A nanobody against carbonic anhydrase from Candidatus Ryanbacteria

The nanobody covered a largely nonpolar stretch of helix on the carbonic anhydrase, together with the end of another helix and the loop leaving it. All structures and binding effects described here, however plausible, were computed rather than measured.

Target: MNPDASLIKFNKAEFLSGKQIIALETAKDHYHADAAVVWCFDDRFSSALSVFLETKQIKRKDLVCIAGGLKTLASPDNENDRTFVLGQILASIALHHTPTVYLMVHSDCGKYGGLQTFGNDENAELRHYQLEAKRAVDFLTANLEASIKIEPVFVDFTGVWKI

Starting nanobody: QVQLAESGGGLVQAGGSLRLSCAASGRTSSLYSMGWFRQAPGKERDFVAGIFWRTGSTYYADSVKGRFTITRDNYKNTLYLQMDSLKPEDTAVYYCKGLTFDLRTIRVELVWGQGTLVTVSS

Numbering is sequential along each chain, with no antibody scheme. The nanobody's CDR3 lay along target residues T83 to L95 and reached F139 and N143. CDR1 touched target L90, and CDR2 met A142 to E145. All changes were in the nanobody, and each mutant was compared with the reference, the best design up to that point.

The mutant with K97→R and L99→T in CDR3 was predicted to bind about as strongly as the starting design, which remained the reference. R97 lost lysine's hydrogen bond to target N143, while T99 formed one where leucine had only packed. The exchange may have evened out.

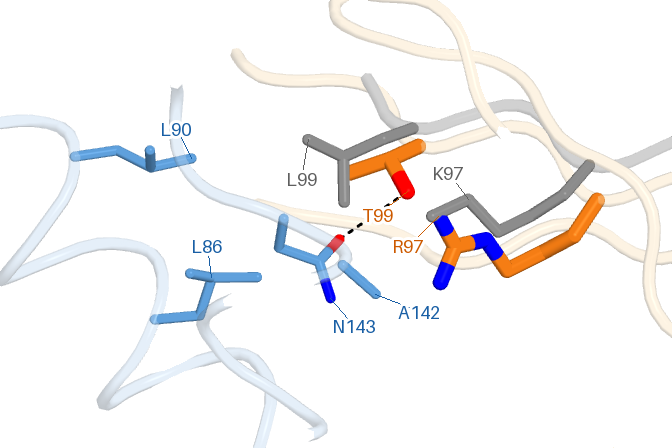
K97→R and L99→T near target L86, L90, A142 and N143, with old side chains gray, new ones orange and target residues blue. Each close-up shows one of several predicted models, with close polar atoms joined by dashes; a bond that most other predictions lack is treated as absent in the text.

For L99→H with I106→R, also in CDR3, predicted affinity worsened sharply. L99 had rested against target N143, and I106 against G87, Q88 and A91. The mutant could not be placed reliably, so its contacts offered no explanation, though burying a charge on that helix could be costly.

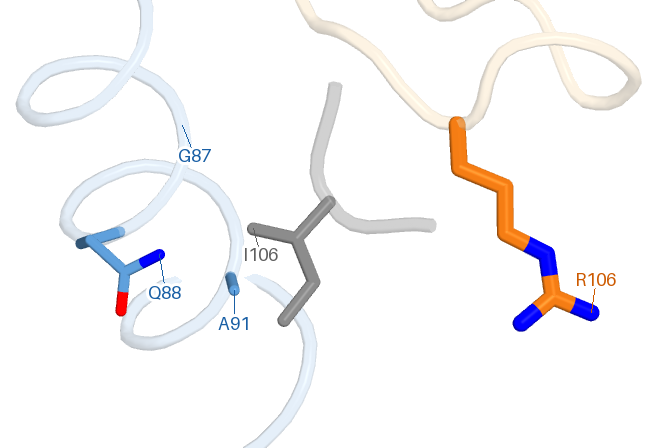
I106→R near target G87, Q88 and A91, with the mutant overlaid on the reference pose.

With T55→N in CDR2 and L99→Y in place, modelled binding fell. Position 55 only grazed target E145 either way. Y99 extended to target T83 and F139, which nanobody L110 lost, suggesting competition for that space. Nanobody Y32 gained a hydrogen bond to the backbone of target N143, but K97 lost its bond to that residue.

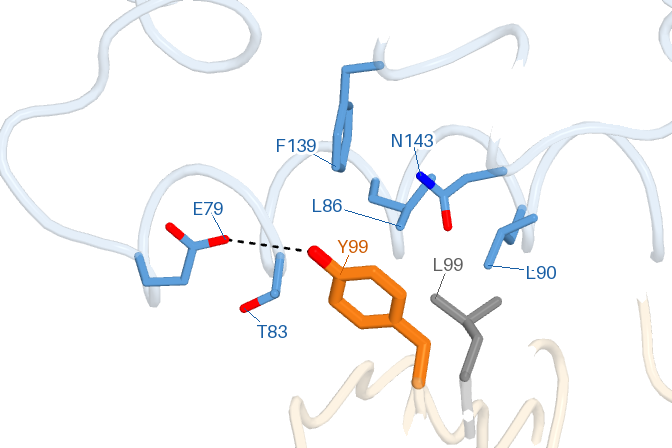
L99→Y among target T83, L86, F139 and N143.

As for K97→R with L110→F in CDR3, the nanobody ended up binding better in the prediction, and this became the reference. R97 kept the hydrogen bond to target N143. F110 retained leucine's contacts with target T83 and F139 and added L86 and N143, while nanobody V108 reached target G87. The ring plausibly filled this patch more fully, although its effect was not isolated.

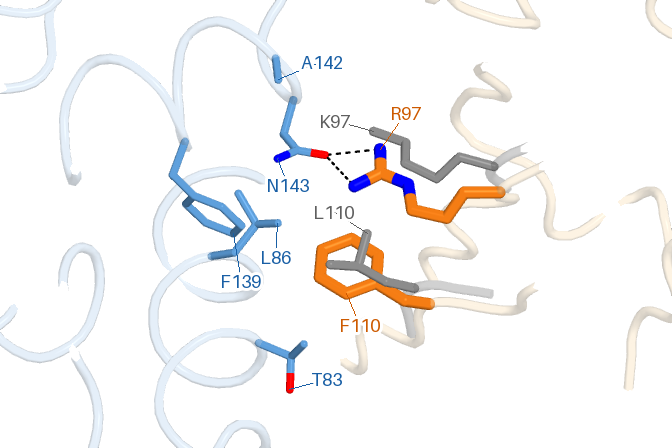
L110→F and K97→R near target T83, L86, F139 and N143.

The model suggested that F52→Y in CDR2 with L103→R in CDR3 left affinity far lower than before. Y52 kept target E145 but lost N143 and L144. R103 held on to target A94 and hydrogen-bonded to its backbone, but gave up A91 and L95. That bond probably could not repay the lost nonpolar packing.

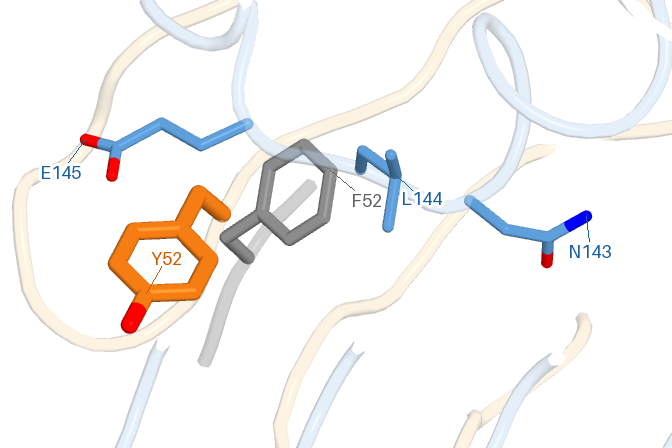
F52→Y beside target N143, L144 and E145.

According to the model, F52→M with R97→K probably impaired recognition of the target. M52 still lay against target L144 and E145 but no longer N143. K97 made no lasting contact, and nanobody F110 also lost N143, so the cost may have come from loosening the hold around that asparagine.

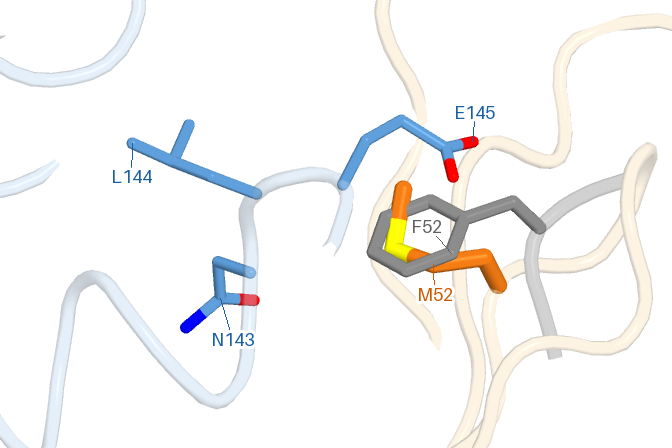
F52→M beside target N143, L144 and E145.

The mutant with F52→I and, in CDR3, T100→L was predicted to bind more strongly and became the reference. I52 touched only target E145, and position 100 had no stable contact before or after. Nanobody F37, in the framework, gained target A142, and Y59 gained L144 and E145. Meanwhile nanobody T55 lost a hydrogen bond to E145, and V108 left G87. A smaller residue at 52 may have let its neighbors settle closer, but the contacts did not clearly explain the gain.

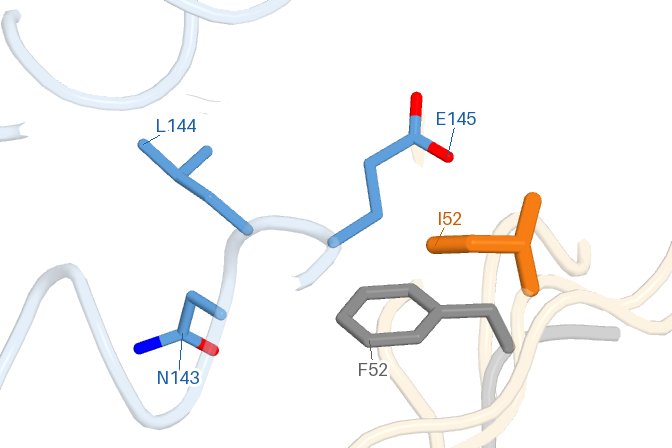
F52→I beside target N143, L144 and E145.

For T55→N with I106→V, predicted affinity was maintained, and the reference stood. N55 brushed target E145, where threonine had no lasting contact. V106 kept target G87 and Q88 but fell short of A91, a contact that seemed dispensable here.

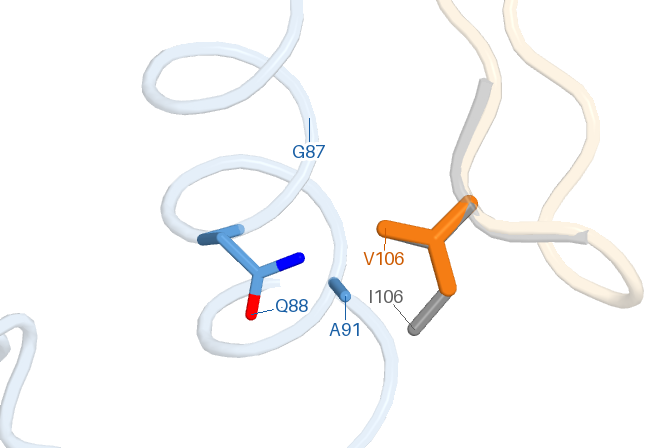
I106→V against target G87, Q88 and A91.

With S30→N and Y32→R in CDR1, modelled binding rose, and both changes passed into the reference. Position 30 made no stable contact in either form. R32 packed against target L90 as tyrosine had and added a salt bridge to E145, which nanobody Y59 no longer touched. Arginine's nonpolar stem and charged tip appeared to suit a leucine lying near an acid.

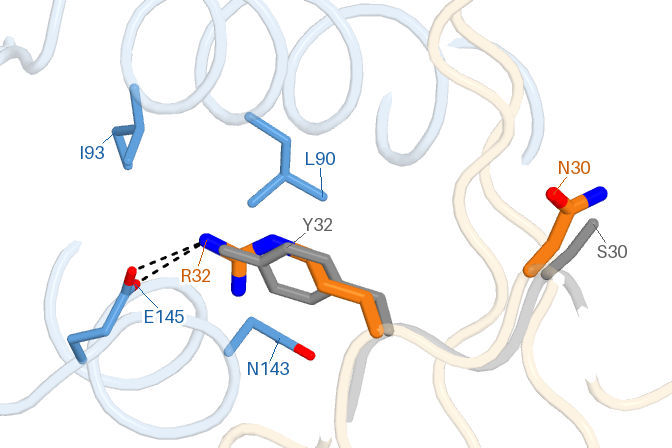
Y32→R and S30→N, shown with target L90, I93, N143 and E145.

As for R32→Y with R97→K, the nanobody was computed to bind far worse. Y32 kept target L90, and K97 still hydrogen-bonded to N143. The evident loss was the salt bridge to E145, although the change at 97 may have shared the blame.

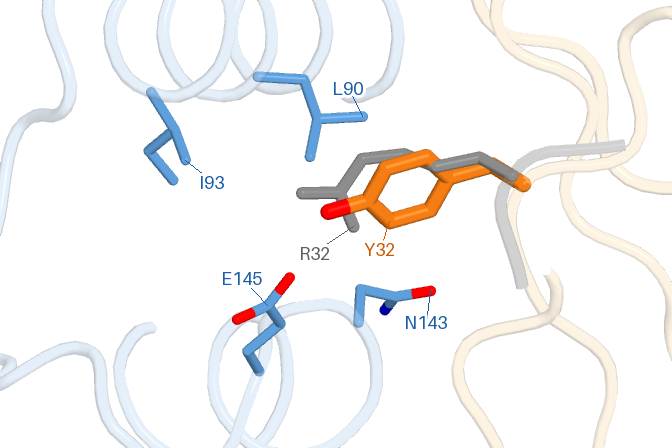
R32→Y near target L90, I93, N143 and E145.

The model suggested that Y59→E in CDR2 with F110→W left affinity much lower. E59 traded target A142 and A146 for T141, and nanobody F37 lost A142. W110 kept all of phenylalanine's partners and added a hydrogen bond to target E79. This pointed toward lost packing around A142, or an acid placed near E145, without clearing the bulkier ring.

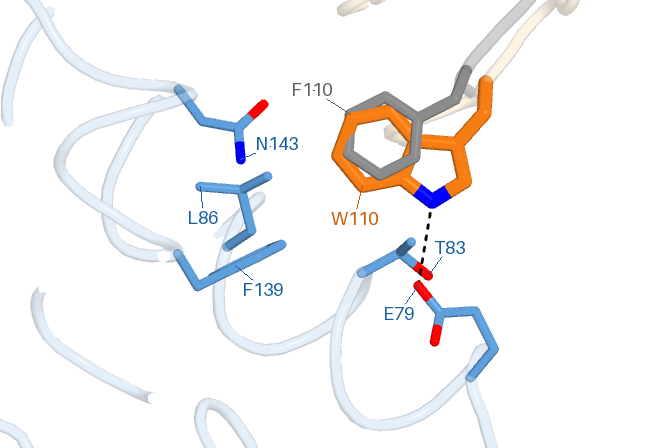
F110→W among target E79, T83, L86, F139 and N143.

According to the model, I52→L with L103→S probably impaired recognition severely. I52 had touched target E145, and L103 had covered A91, A94 and L95. No dependable pose emerged to explain the result, though a small polar serine would be a poor cover for that nonpolar patch.

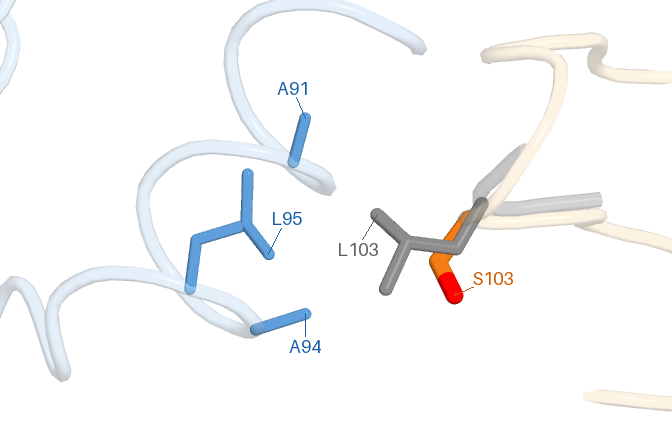
L103→S with target A91, A94 and L95.

The mutant with L99→V and L103→F was predicted to bind less strongly. L99 by now bridged target L90 and N143, whereas valine just skimmed N143. F103 kept target A94 and L95 but lost A91. New hydrogen bonds from nanobody R32 and R97 to the backbones of target N143 and A142, respectively, apparently did not compensate.

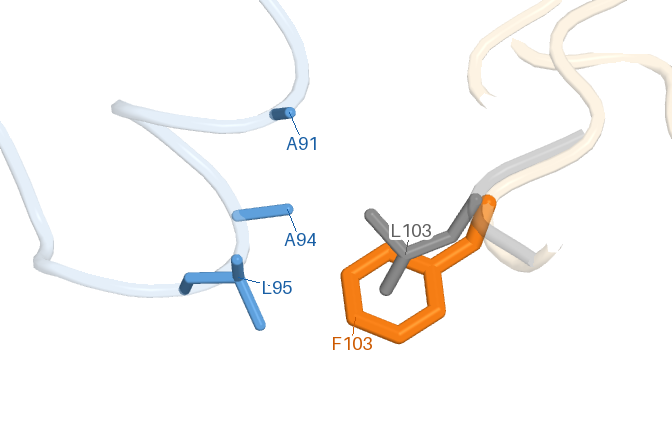
L103→F against target A91, A94 and L95.

For F101→L with F110→V, both in CDR3, predicted affinity worsened greatly. F101 had spanned target G87, L90 and A91, but leucine reached only L90. V110 kept just a faint touch on T83 from phenylalanine's broad footprint, and nanobody L99 lost target N143. Shrinking both side chains probably left the interface underfilled.

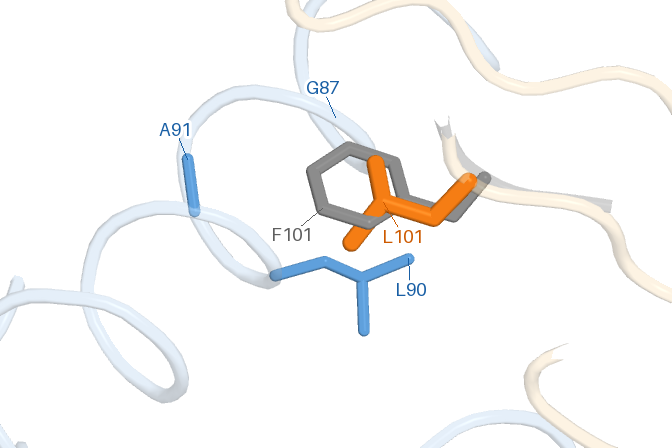
F101→L near target G87, L90 and A91.

With L99→M and L103→W in place, modelled binding fell. M99 kept target L90 but lost N143, and W103 kept L95 but lost both alanines. Both remained hydrophobic, so shape seemed to matter as well as chemistry.

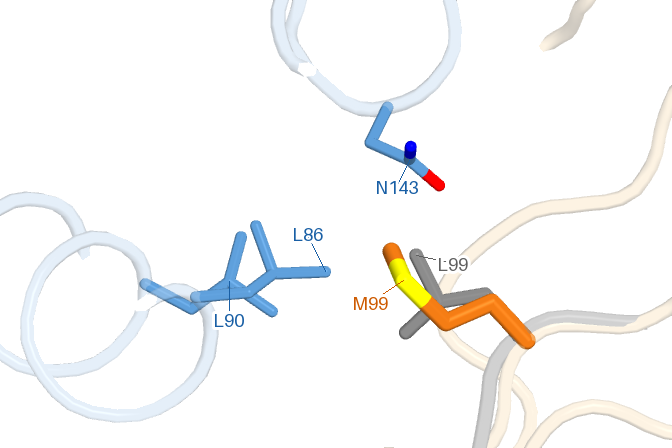
L99→M near target L86, L90 and N143.

As for L99→S with V108→L in CDR3, the nanobody ended up binding worse in the prediction. L108 met target T83 and L86 just as valine had, while S99 lost both L90 and N143. That gap was the likelier cause, despite a new hydrogen bond from nanobody R32 to the backbone of target N143.

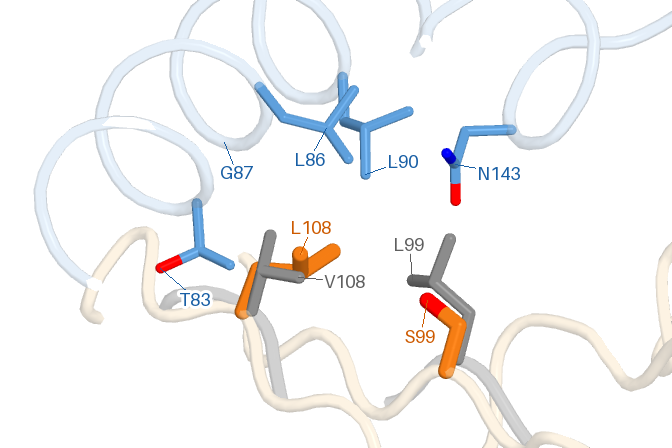
V108→L and L99→S near target T83, L86, L90 and N143.

The model suggested that R32→L with T58→P in CDR2 left affinity lower than before. L32 kept target L90 but could not pair with E145. P58 lost threonine's light touch on target A146, and nanobody Y59 gained a hydrogen bond to the backbone of A142. The missing salt bridge again fitted the decline, though proline may also have strained the backbone.

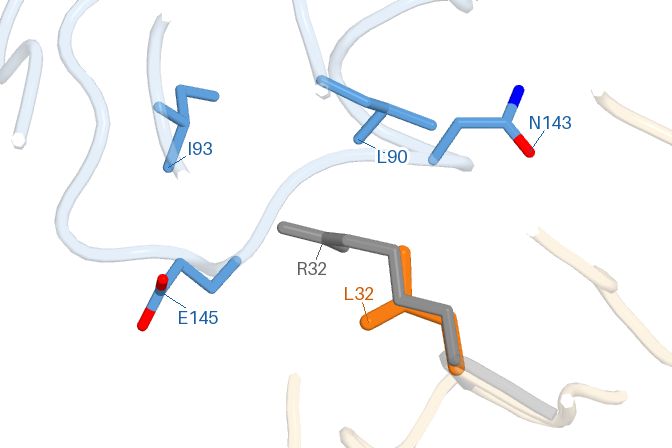
R32→L near target L90, I93, N143 and E145.

The best design carried S30→N, Y32→R, F52→I, K97→R, T100→L and L110→F. It was predicted to bind far better than the starting nanobody, with a confidently modelled interface.

Final nanobody: QVQLAESGGGLVQAGGSLRLSCAASGRTSNLRSMGWFRQAPGKERDFVAGIIWRTGSTYYADSVKGRFTITRDNYKNTLYLQMDSLKPEDTAVYYCRGLLFDLRTIRVEFVWGQGTLVTVSS

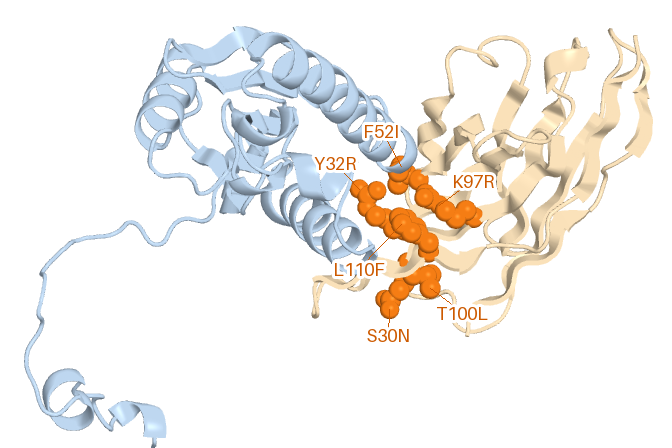
The final complex, with the target pale blue, the nanobody pale orange and side chains that differ from the start as orange spheres.

The predictions favored close nonpolar packing along the target helix from T83 to L95. In the nanobody, that meant phenylalanine at 110 against target T83, L86, F139 and N143, phenylalanine at 101 over G87, L90 and A91, and leucine at 103 across A91, A94 and L95. Leucine at 99 bridged L90 and N143, with aliphatic residues at 106 and 108 completing the cover. Around the target loop, the predictions favored nanobody R32 paired with E145, R97 hydrogen-bonded to N143, I52 beside E145, and F37, F47 and Y59 against A142.

Because changes came in pairs, these preferences remained inferences. The predictions argued against losing the positive charge at 32, shrinking 101 and 110, putting an acid at 59 or arginine at 106, and replacing L103 with polar or bulkier residues. Extra hydrogen bonds generally did not rescue mutants that had lost packing.